Client: An arginine on a strand of my target, a cupin domain protein from Burkholderiales, sits between two aspartates of my starting nanobody.

The target sequence is: MTPEYKIQFEQMEWVEVGDGMRFKRFQQDELQLRLVEWDKAMVHPNWCLKGHIGYMVEGEVEIDIAGKVFNYKKGDVFVLPDGEAHKHRPKVLTEKAQFFAVEKVS

The starting nanobody is: QVQLVESGGGLVQPGGSLRLSCVASGFTLSGSFVNWFRQAPGKEREFVAGVDMQYGDLYYADSVKGRFTVSRDDAKNTVYLQMNSLKPEDTGVYYCKRIKLGTKDALWGQGTQVTVSS

The predicted pose of the binder on its target:
Amino acid sequence: MTPEYKIQFEQMEWVEVGDGMRFKRFQQDELQLRLVEWDKAMVHPNWCLKGHIGYMVEGEVEIDIAGKVFNYKKGDVFVLPDGEAHKHRPKVLTEKAQFFAVEKVS
Amino acid sequence: QVQLVESGGGLVQPGGSLRLSCVASGFTLSGSFVNWFRQAPGKEREFVAGVDMQYGDLYYADSVKGRFTVSRDDAKNTVYLQMNSLKPEDTGVYYCKRIKLGTKDALWGQGTQVTVSS
């Protein structure tokens, strides 16, 4: 089976899911690729335990990682392993923030 | 011709239930996102709920969580929106929208009216 070597997000429609979030999504094998956009309306009441590796495309966010707060802006990479020890909650600081992420699909 | 057709709208009392259908003709819904939107008079169209037909993920706006449920019948090429505990604020025209995954191909239905009133 030939995998897809080039993913063109520009050829995809945004999936709007409300609450300040929309995304484009591609899954191949055990990996999911997402282009995610948040706006300031996005609310994160709960901790996320799922690992993400992402690259900030636009805007600025804070990520609370198990009680420590880190700032990420265009060009920065966040590396969040799976598990409770690395639980995280983001907060959008700019009008919009956009990032690319690679995630394992269990 | 390809089309999406919504049905099942009507007049219902607060606390009541309705089930909307979104039926696709001329294409299959597999490989699509199918989303429900609604538009109240004088307001912009807003997301209500949706389903990724390929992976099975379900999405709900906070305002409808616990009250609305999306389901599907692949044999009938249909997506449903079960609306329970309806409130006057749920009044509006409900549209389904289909996005073919990995493309810019998007299609809207014509809408079905839901009115929640005493």

Consultant: That is target Arg25, which forms salt bridges with binder Asp52 and Asp57, numbering each chain sequentially rather than by an antibody scheme. All structures and binding effects here are computed, not measured.

Client: The first step is p.Phe33Leu in the binder's CDR1, where the ring rests on target Val15 and Phe23. Would you keep the variant or drop it?

Consultant: Drop it; predicted binding suffers badly, and no reliable pose emerges. Leucine is still hydrophobic, but probably cannot cover this patch as a broad, flat ring does.

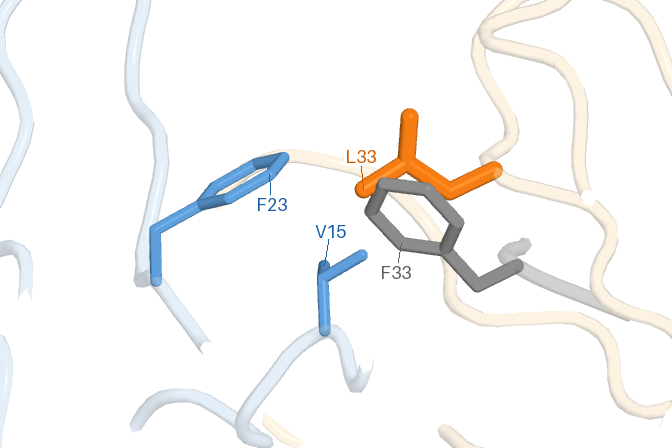
The edit p.Phe33Leu beside target Val15 and Phe23, with the old side chain gray, the new one orange and target residues blue. These views use one predicted model apiece and draw its polar contacts as dashes; the discussion ignores those that don't recur across predictions.

Client: Take p.Asn35Arg, p.Tyr55Phe, p.Thr103Ser and p.Lys104Glu together. Binder Asn35 grazes target Glu16, and Tyr55 lies against target Arg25 and Gln27. Binder Thr103 and Lys104 make backbone hydrogen bonds to target Glu13 and Gln11, respectively. Hypothetically, would binding be worse or better?

Consultant: Much worse, by prediction, with no dependable pose. The new glutamate might be repelled by target Glu13, but no edit can be singled out.

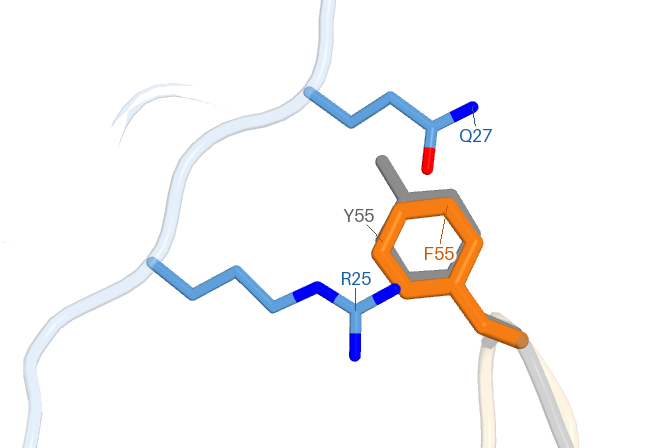
The edit p.Tyr55Phe laid onto the earlier pose, with target Arg25 and Gln27.

Client: Now p.Phe33Glu, p.Tyr55His, p.Asp57Ser and p.Tyr59Arg. These replace the two rings already discussed, one partner of target Arg25, and a CDR2 tyrosine covering target Val17 and Phe23. Can you estimate whether that improves, impairs or maintains binding?

Consultant: It likely impairs it. The placement becomes uncertain, plausibly because charged groups now face hydrophobic surface.

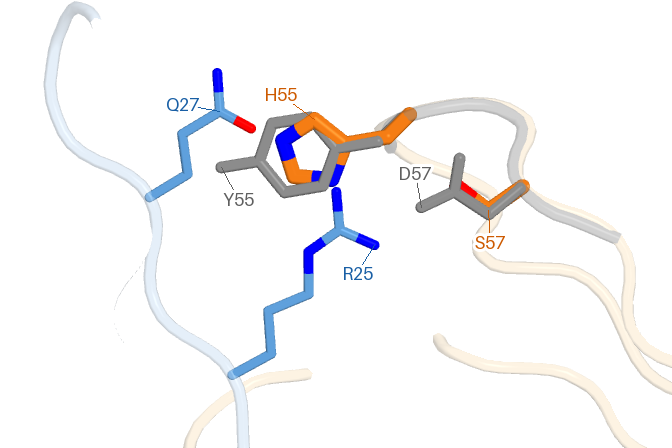
The edits p.Tyr55His and p.Asp57Ser laid onto the earlier pose, with target Arg25 and Gln27.

Client: Binder Gly102, in CDR3, only brushes target Gln11 and Met12. Would you keep or drop p.Gly102Tyr?

Consultant: Drop it; modelled binding falls sharply, and no convincing pose remains. A glycine with little contact need not mark empty space, since the loop may rely on its small size or backbone freedom.

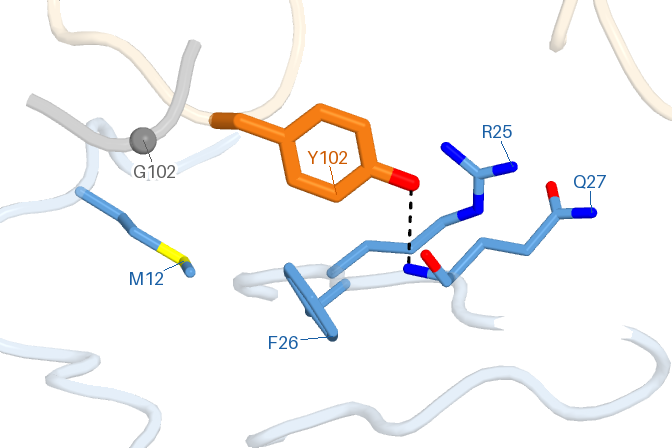
The edit p.Gly102Tyr with target Met12, Arg25, Phe26 and Gln27.

Client: Would p.Gly102His, at that same lightly touching glycine, make binding worse or better?

Consultant: Far worse in the prediction, again without a settled pose. A smaller, more polar ring presumably meets the same difficulty.

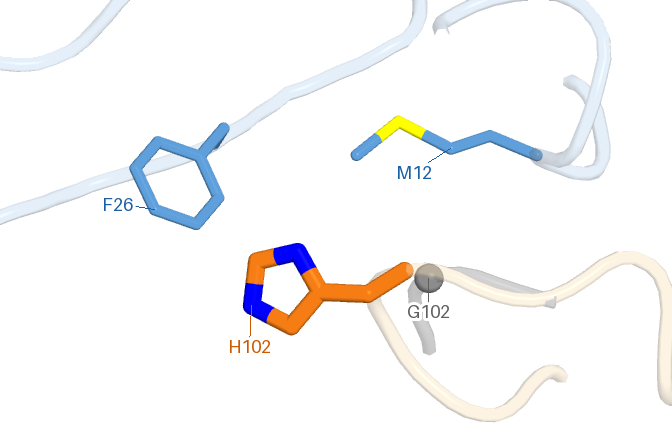
The edit p.Gly102His near target Met12 and Phe26.

Client: Consider p.Met53Trp, p.Tyr55Leu, p.Leu58Lys and p.Ile99Thr. Binder Met53 and Leu58 have no lasting target contact, Tyr55 meets target Arg25 and Gln27, and Ile99 leans on target Glu13. What is your estimate?

Consultant: They likely impair binding severely. No trustworthy pose shows why, though added bulk in CDR2 or lost hydrophobicity in CDR3 could contribute.

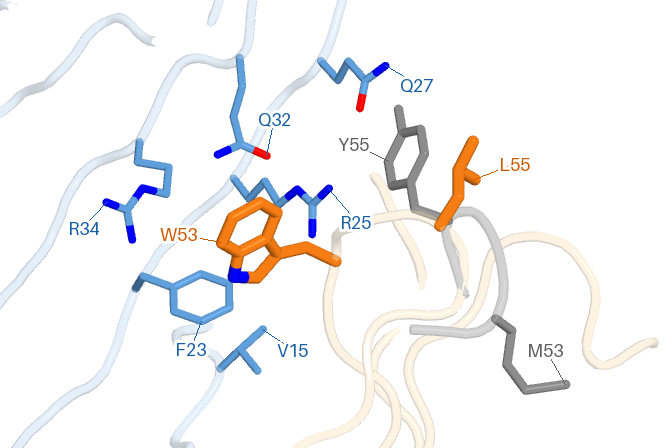
The edits p.Tyr55Leu and p.Met53Trp laid onto the earlier pose, with target residues including Phe23, Arg25 and Gln27.

Client: Back at the glycine beside target Gln11 and Met12, do you keep or drop p.Gly102Asn?

Consultant: Drop it; predicted binding suffers, though less than with the rings, and the pose is unresolved. Asparagine tolerates some glycine-like backbone angles, which may soften the loss, but it still takes up room.

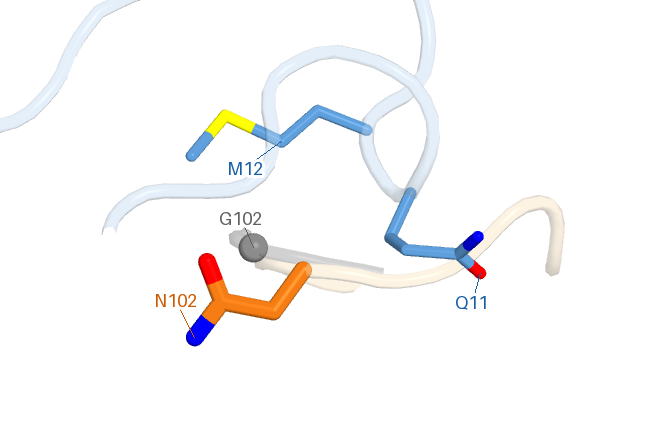
The edit p.Gly102Asn laid onto the earlier pose, with target Gln11 and Met12.

Client: Suppose I combine p.Phe33Ser, p.Tyr55Phe, p.Tyr59His and p.Ile99Tyr. The old side chains together cover target Glu13, Val15, Val17, Phe23, Arg25 and Gln27. Worse or better?

Consultant: Much worse, as computed, with no clear docking position. Serine and histidine probably cover the hydrophobic patch poorly, although these edits cannot be separated.

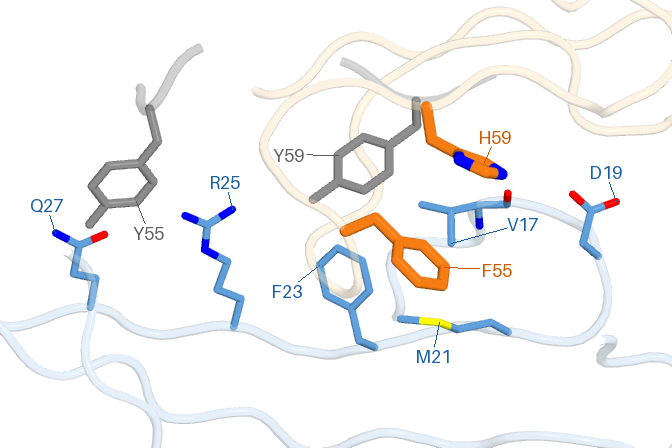
The edits p.Tyr55Phe and p.Tyr59His laid onto the earlier pose, with target residues including Val17, Phe23 and Arg25.

Client: What is your estimate for p.Tyr55Ile alone, replacing the CDR2 ring against target Arg25 and Gln27?

Consultant: It likely improves binding, and becomes the running best. Isoleucine stays against target Arg25 and reaches target Val105 in place of Gln27. Binder Gln54 gains a hydrogen bond to the arginine, while binder Asp57 loses its salt bridge. A compact, branched side chain may let CDR2 settle more comfortably here.

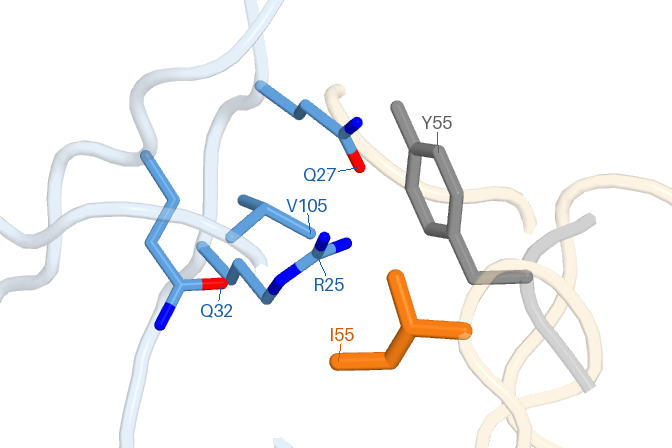
The edit p.Tyr55Ile with target Arg25, Gln27, Gln32 and Val105.

Client: With that carried forward, would you keep or drop p.Thr103Gly? The threonine's backbone hydrogen bonds to that of target Glu13.

Consultant: Drop it; expected binding suffers greatly, and the pose is no longer credible. Glycine could make the same bond, so the side chain may help hold CDR3 in shape.

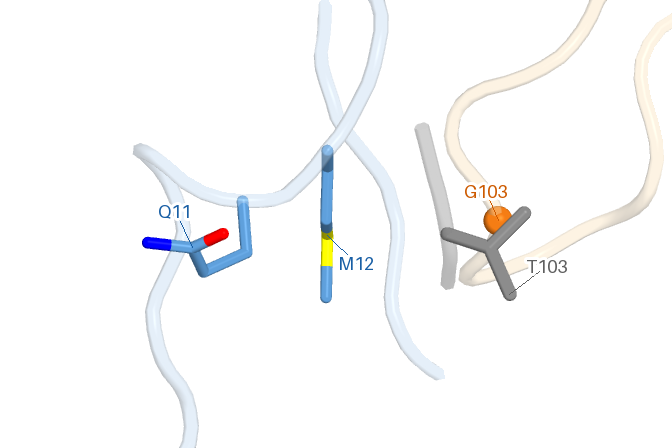
The edit p.Thr103Gly near target Gln11 and Met12.

Client: Would p.Thr103Val, at the same partner of target Glu13, be worse or better?

Consultant: The prediction is far worse, with no firm pose. Valine preserves the branched shape but lacks the hydroxyl. Both replacements therefore point to a role for that group, though the contacts do not reveal one.

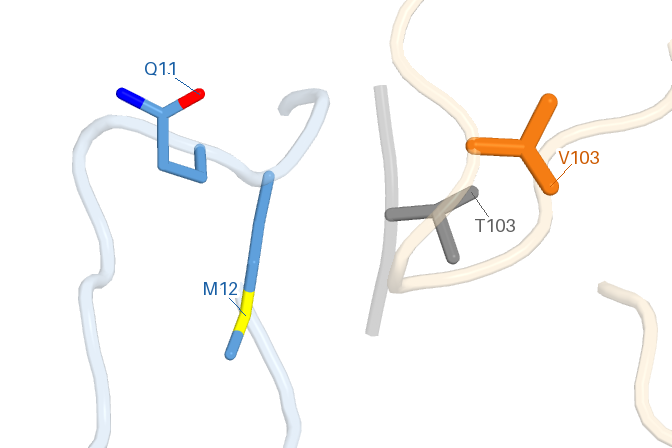
The edit p.Thr103Val laid onto the earlier pose, with target Gln11 and Met12.

Client: Binder Asp52 in CDR2 holds the remaining salt bridge to target Arg25. How do you rate p.Asp52Gln?

Consultant: It likely impairs binding heavily, leaving no reliable pose. Glutamine is longer and neutral, which suggests that the arginine needs a short, negatively charged partner here.

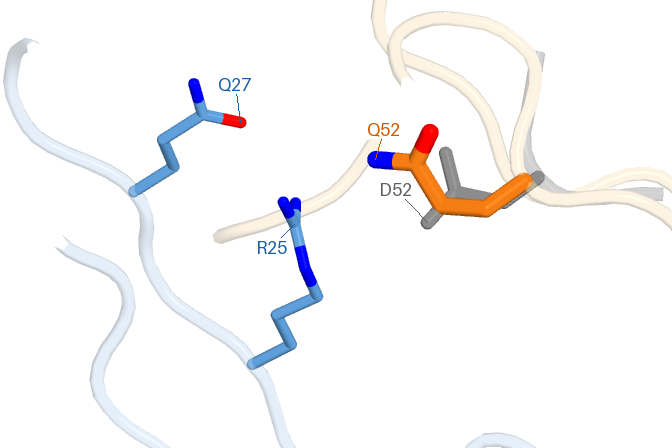
The edit p.Asp52Gln with target Arg25 and Gln27.

Client: Binder Asn35 now skims target Val15 and Glu16. Keep or drop p.Asn35Arg on its own?

Consultant: Drop it; predicted binding suffers badly. The arginine does lie against target Val15 and hydrogen bond to the backbone of target Glu16, so the contacts do not explain the loss. A long, charged side chain may simply be costly to accommodate here.

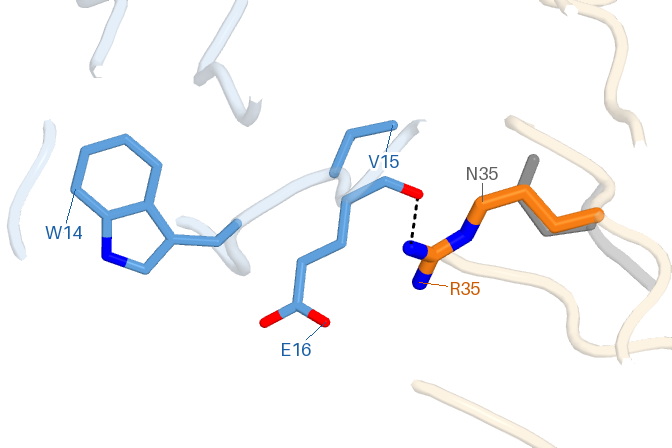
The edit p.Asn35Arg beside target Trp14, Val15 and Glu16.

Client: Next come p.Phe33Val, p.Gln54Glu, p.Ile55Leu and p.Leu101Pro. Binder Phe33 covers target Val15 and Phe23. The other three meet target Arg25: Gln54 by a hydrogen bond, Ile55 while also touching target Val105, and Leu101 only faintly. Worse or better?

Consultant: Worse, according to the prediction, despite several gains. Binder Glu54 forms a salt bridge with target Arg25, Pro101 rests against it, and Gly102 bonds to its backbone. Binder Lys97 pairs with target Glu13, and Phe37 meets target Glu16. However, binder Val33 misses target Phe23, Leu55 misses target Val105, and Ile99 leaves target Val15, which it touches in the running best. The lost hydrophobic packing may outweigh the polar gains.

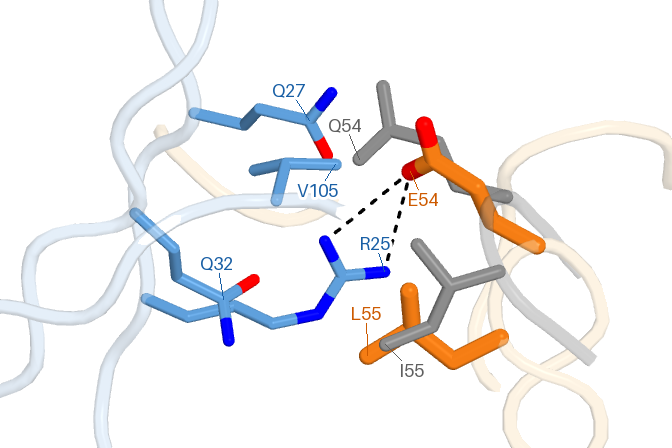
The edits p.Ile55Leu and p.Gln54Glu with target Arg25, Gln27, Gln32 and Val105.

Client: Estimate the effect of p.Asp52Tyr, p.Tyr59Glu, p.Ile99Leu and p.Lys104Tyr. In order, the old residues engage target Arg25, target Val17 and Phe23, target Glu13 and Val15, and target Gln11 and Met12.

Consultant: They likely impair binding severely, and the placement is uncertain. Losing binder Asp52 fits the earlier single edit there, but a glutamate facing hydrophobic surface is also suspect.

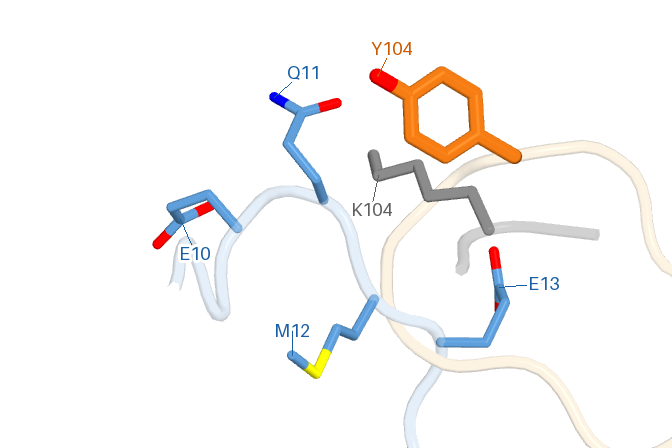
The edit p.Lys104Tyr laid onto the earlier pose, with target Glu10, Gln11, Met12 and Glu13.

Client: Binder Leu101 in CDR3 hardly reaches target Arg25. Would you keep or drop p.Leu101Trp?

Consultant: Keep it; predicted binding improves, making this the running best. Tryptophan spans target Val15, Phe23 and Arg25. Binder Phe33 gives up its contact with target Phe23, and binder Gln54 picks up target Gln27. The broad indole probably suits a surface offering both hydrophobic side chains and an arginine's flat, positive group.

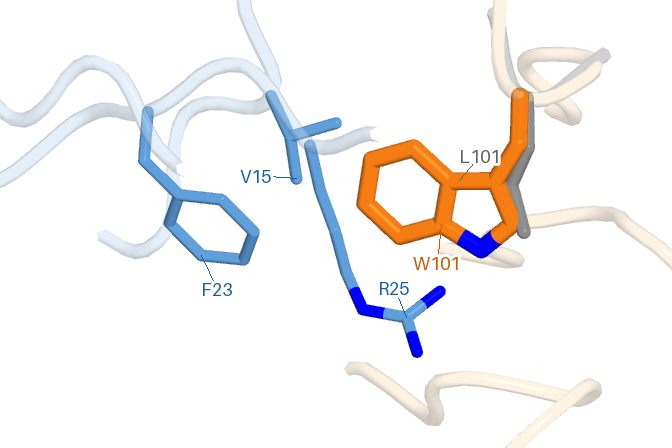
The edit p.Leu101Trp with target Val15, Phe23 and Arg25.

Client: On that design, take p.Asn35Gly, p.Leu58Lys, p.Ile99Val and p.Ala106Ser. Binder Asn35 now hydrogen bonds to the backbone of target Glu16, and Leu58 makes no regular contact. Binder Ile99 sits on target Glu13 and Val15, while Ala106 grazes that glutamate. Worse or better?

Consultant: Better, as modelled, so all four enter the running best. Binder Gly35 loses the hydrogen bond, but framework Phe37 now meets target Glu16. Binder Val99 and Ser106 keep their predecessors' contacts, and Lys58 stays clear of the target. Smaller side chains may allow a closer fit, though no single edit can take the credit.

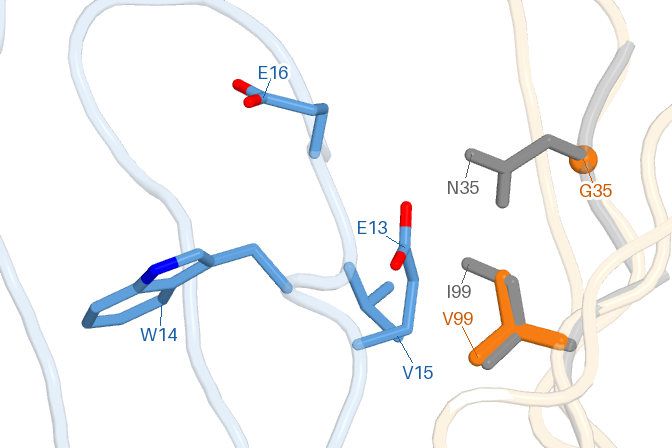
The edits p.Ile99Val and p.Asn35Gly with target Glu13, Trp14, Val15 and Glu16.

Client: Binder Gln54 hydrogen bonds to target Arg25 and lies against target Gln27. What is your estimate for p.Gln54Leu?

Consultant: It likely impairs binding. Leucine retains the contact with target Gln27, but its side chain cannot hydrogen bond to the arginine, which probably accounts for some of the loss. Binder Phe37 also leaves target Glu16.

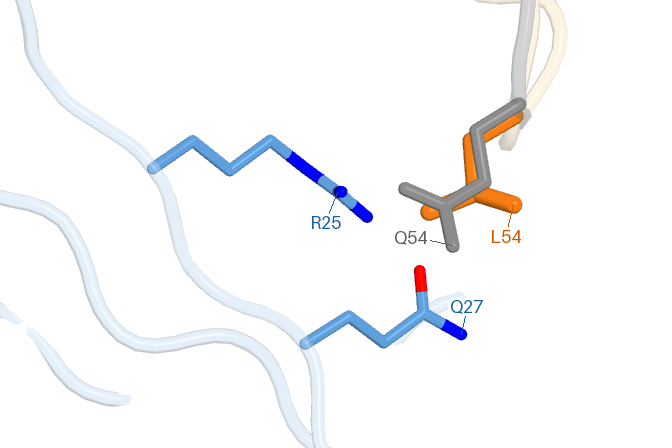
The edit p.Gln54Leu with target Arg25 and Gln27.

Client: Would you keep or drop p.Gln54His, p.Tyr59Met, p.Gly102Met and p.Ser106His together? Binder Gln54 engages target Arg25 and Gln27, and Tyr59 covers target Val17 and Phe23. Binder Gly102 brushes target Gln11, Met12 and Arg25, and Ser106 skims target Glu13.

Consultant: Drop them; computed binding falls steeply, with no dependable pose. Replacing the glycine is a plausible cause, given the single edits there, but the others may contribute.

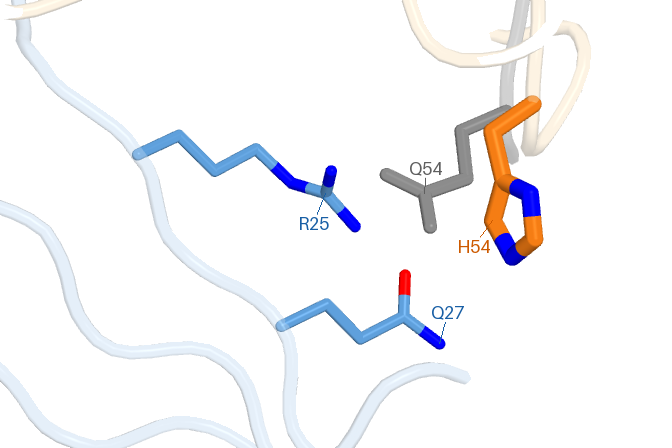
The edit p.Gln54His laid onto the earlier pose, with target Arg25 and Gln27.

Client: Which design comes out best overall?

Consultant: The one carrying p.Asn35Gly, p.Tyr55Ile, p.Leu58Lys, p.Ile99Val, p.Leu101Trp and p.Ala106Ser. It is predicted to bind far better than the start, and its interface is modelled with confidence.

Its sequence is: QVQLVESGGGLVQPGGSLRLSCVASGFTLSGSFVGWFRQAPGKEREFVAGVDMQIGDKYYADSVKGRFTVSRDDAKNTVYLQMNSLKPEDTGVYYCKRVKWGTKDSLWGQGTQVTVSS

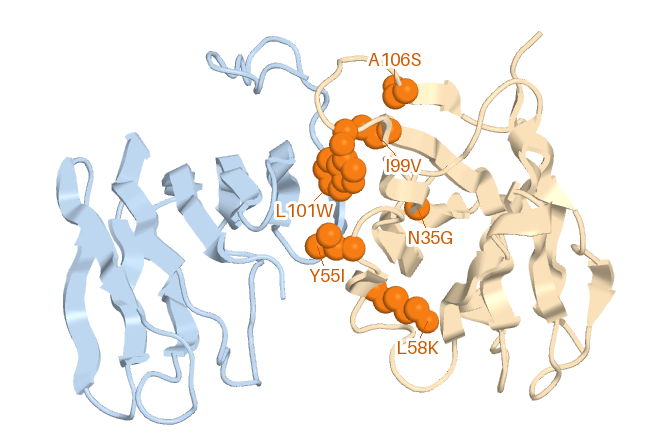
The whole final complex, with the target pale blue, the binder pale orange and side chains that differ from the start as orange spheres.

Client: So what does this target want from a binder?

Consultant: The predictions favor aromatic cover over target Val15, Val17 and Phe23, supplied by binder Phe33, Tyr59 and Trp101, with framework Phe47 alongside. Around target Arg25, they favor the negative charge of binder Asp52, a hydrogen-bonding side chain like Gln54, and the branched Ile55, which also reaches target Val105. Along target Gln11 to Glu13, they favor backbone pairing through binder Thr103 and Lys104, with glycine kept at binder position 102. Small residues at binder positions 35 and 99 are part of the best design, though that evidence comes from a combined step.

They argue against shrinking binder Phe33, neutralizing Asp52, making Gln54 hydrophobic, enlarging Gly102, removing the hydroxyl of Thr103 or placing arginine at position 35. Extra polar contacts are not enough by themselves to improve predicted binding, and seem a poor trade for hydrophobic packing.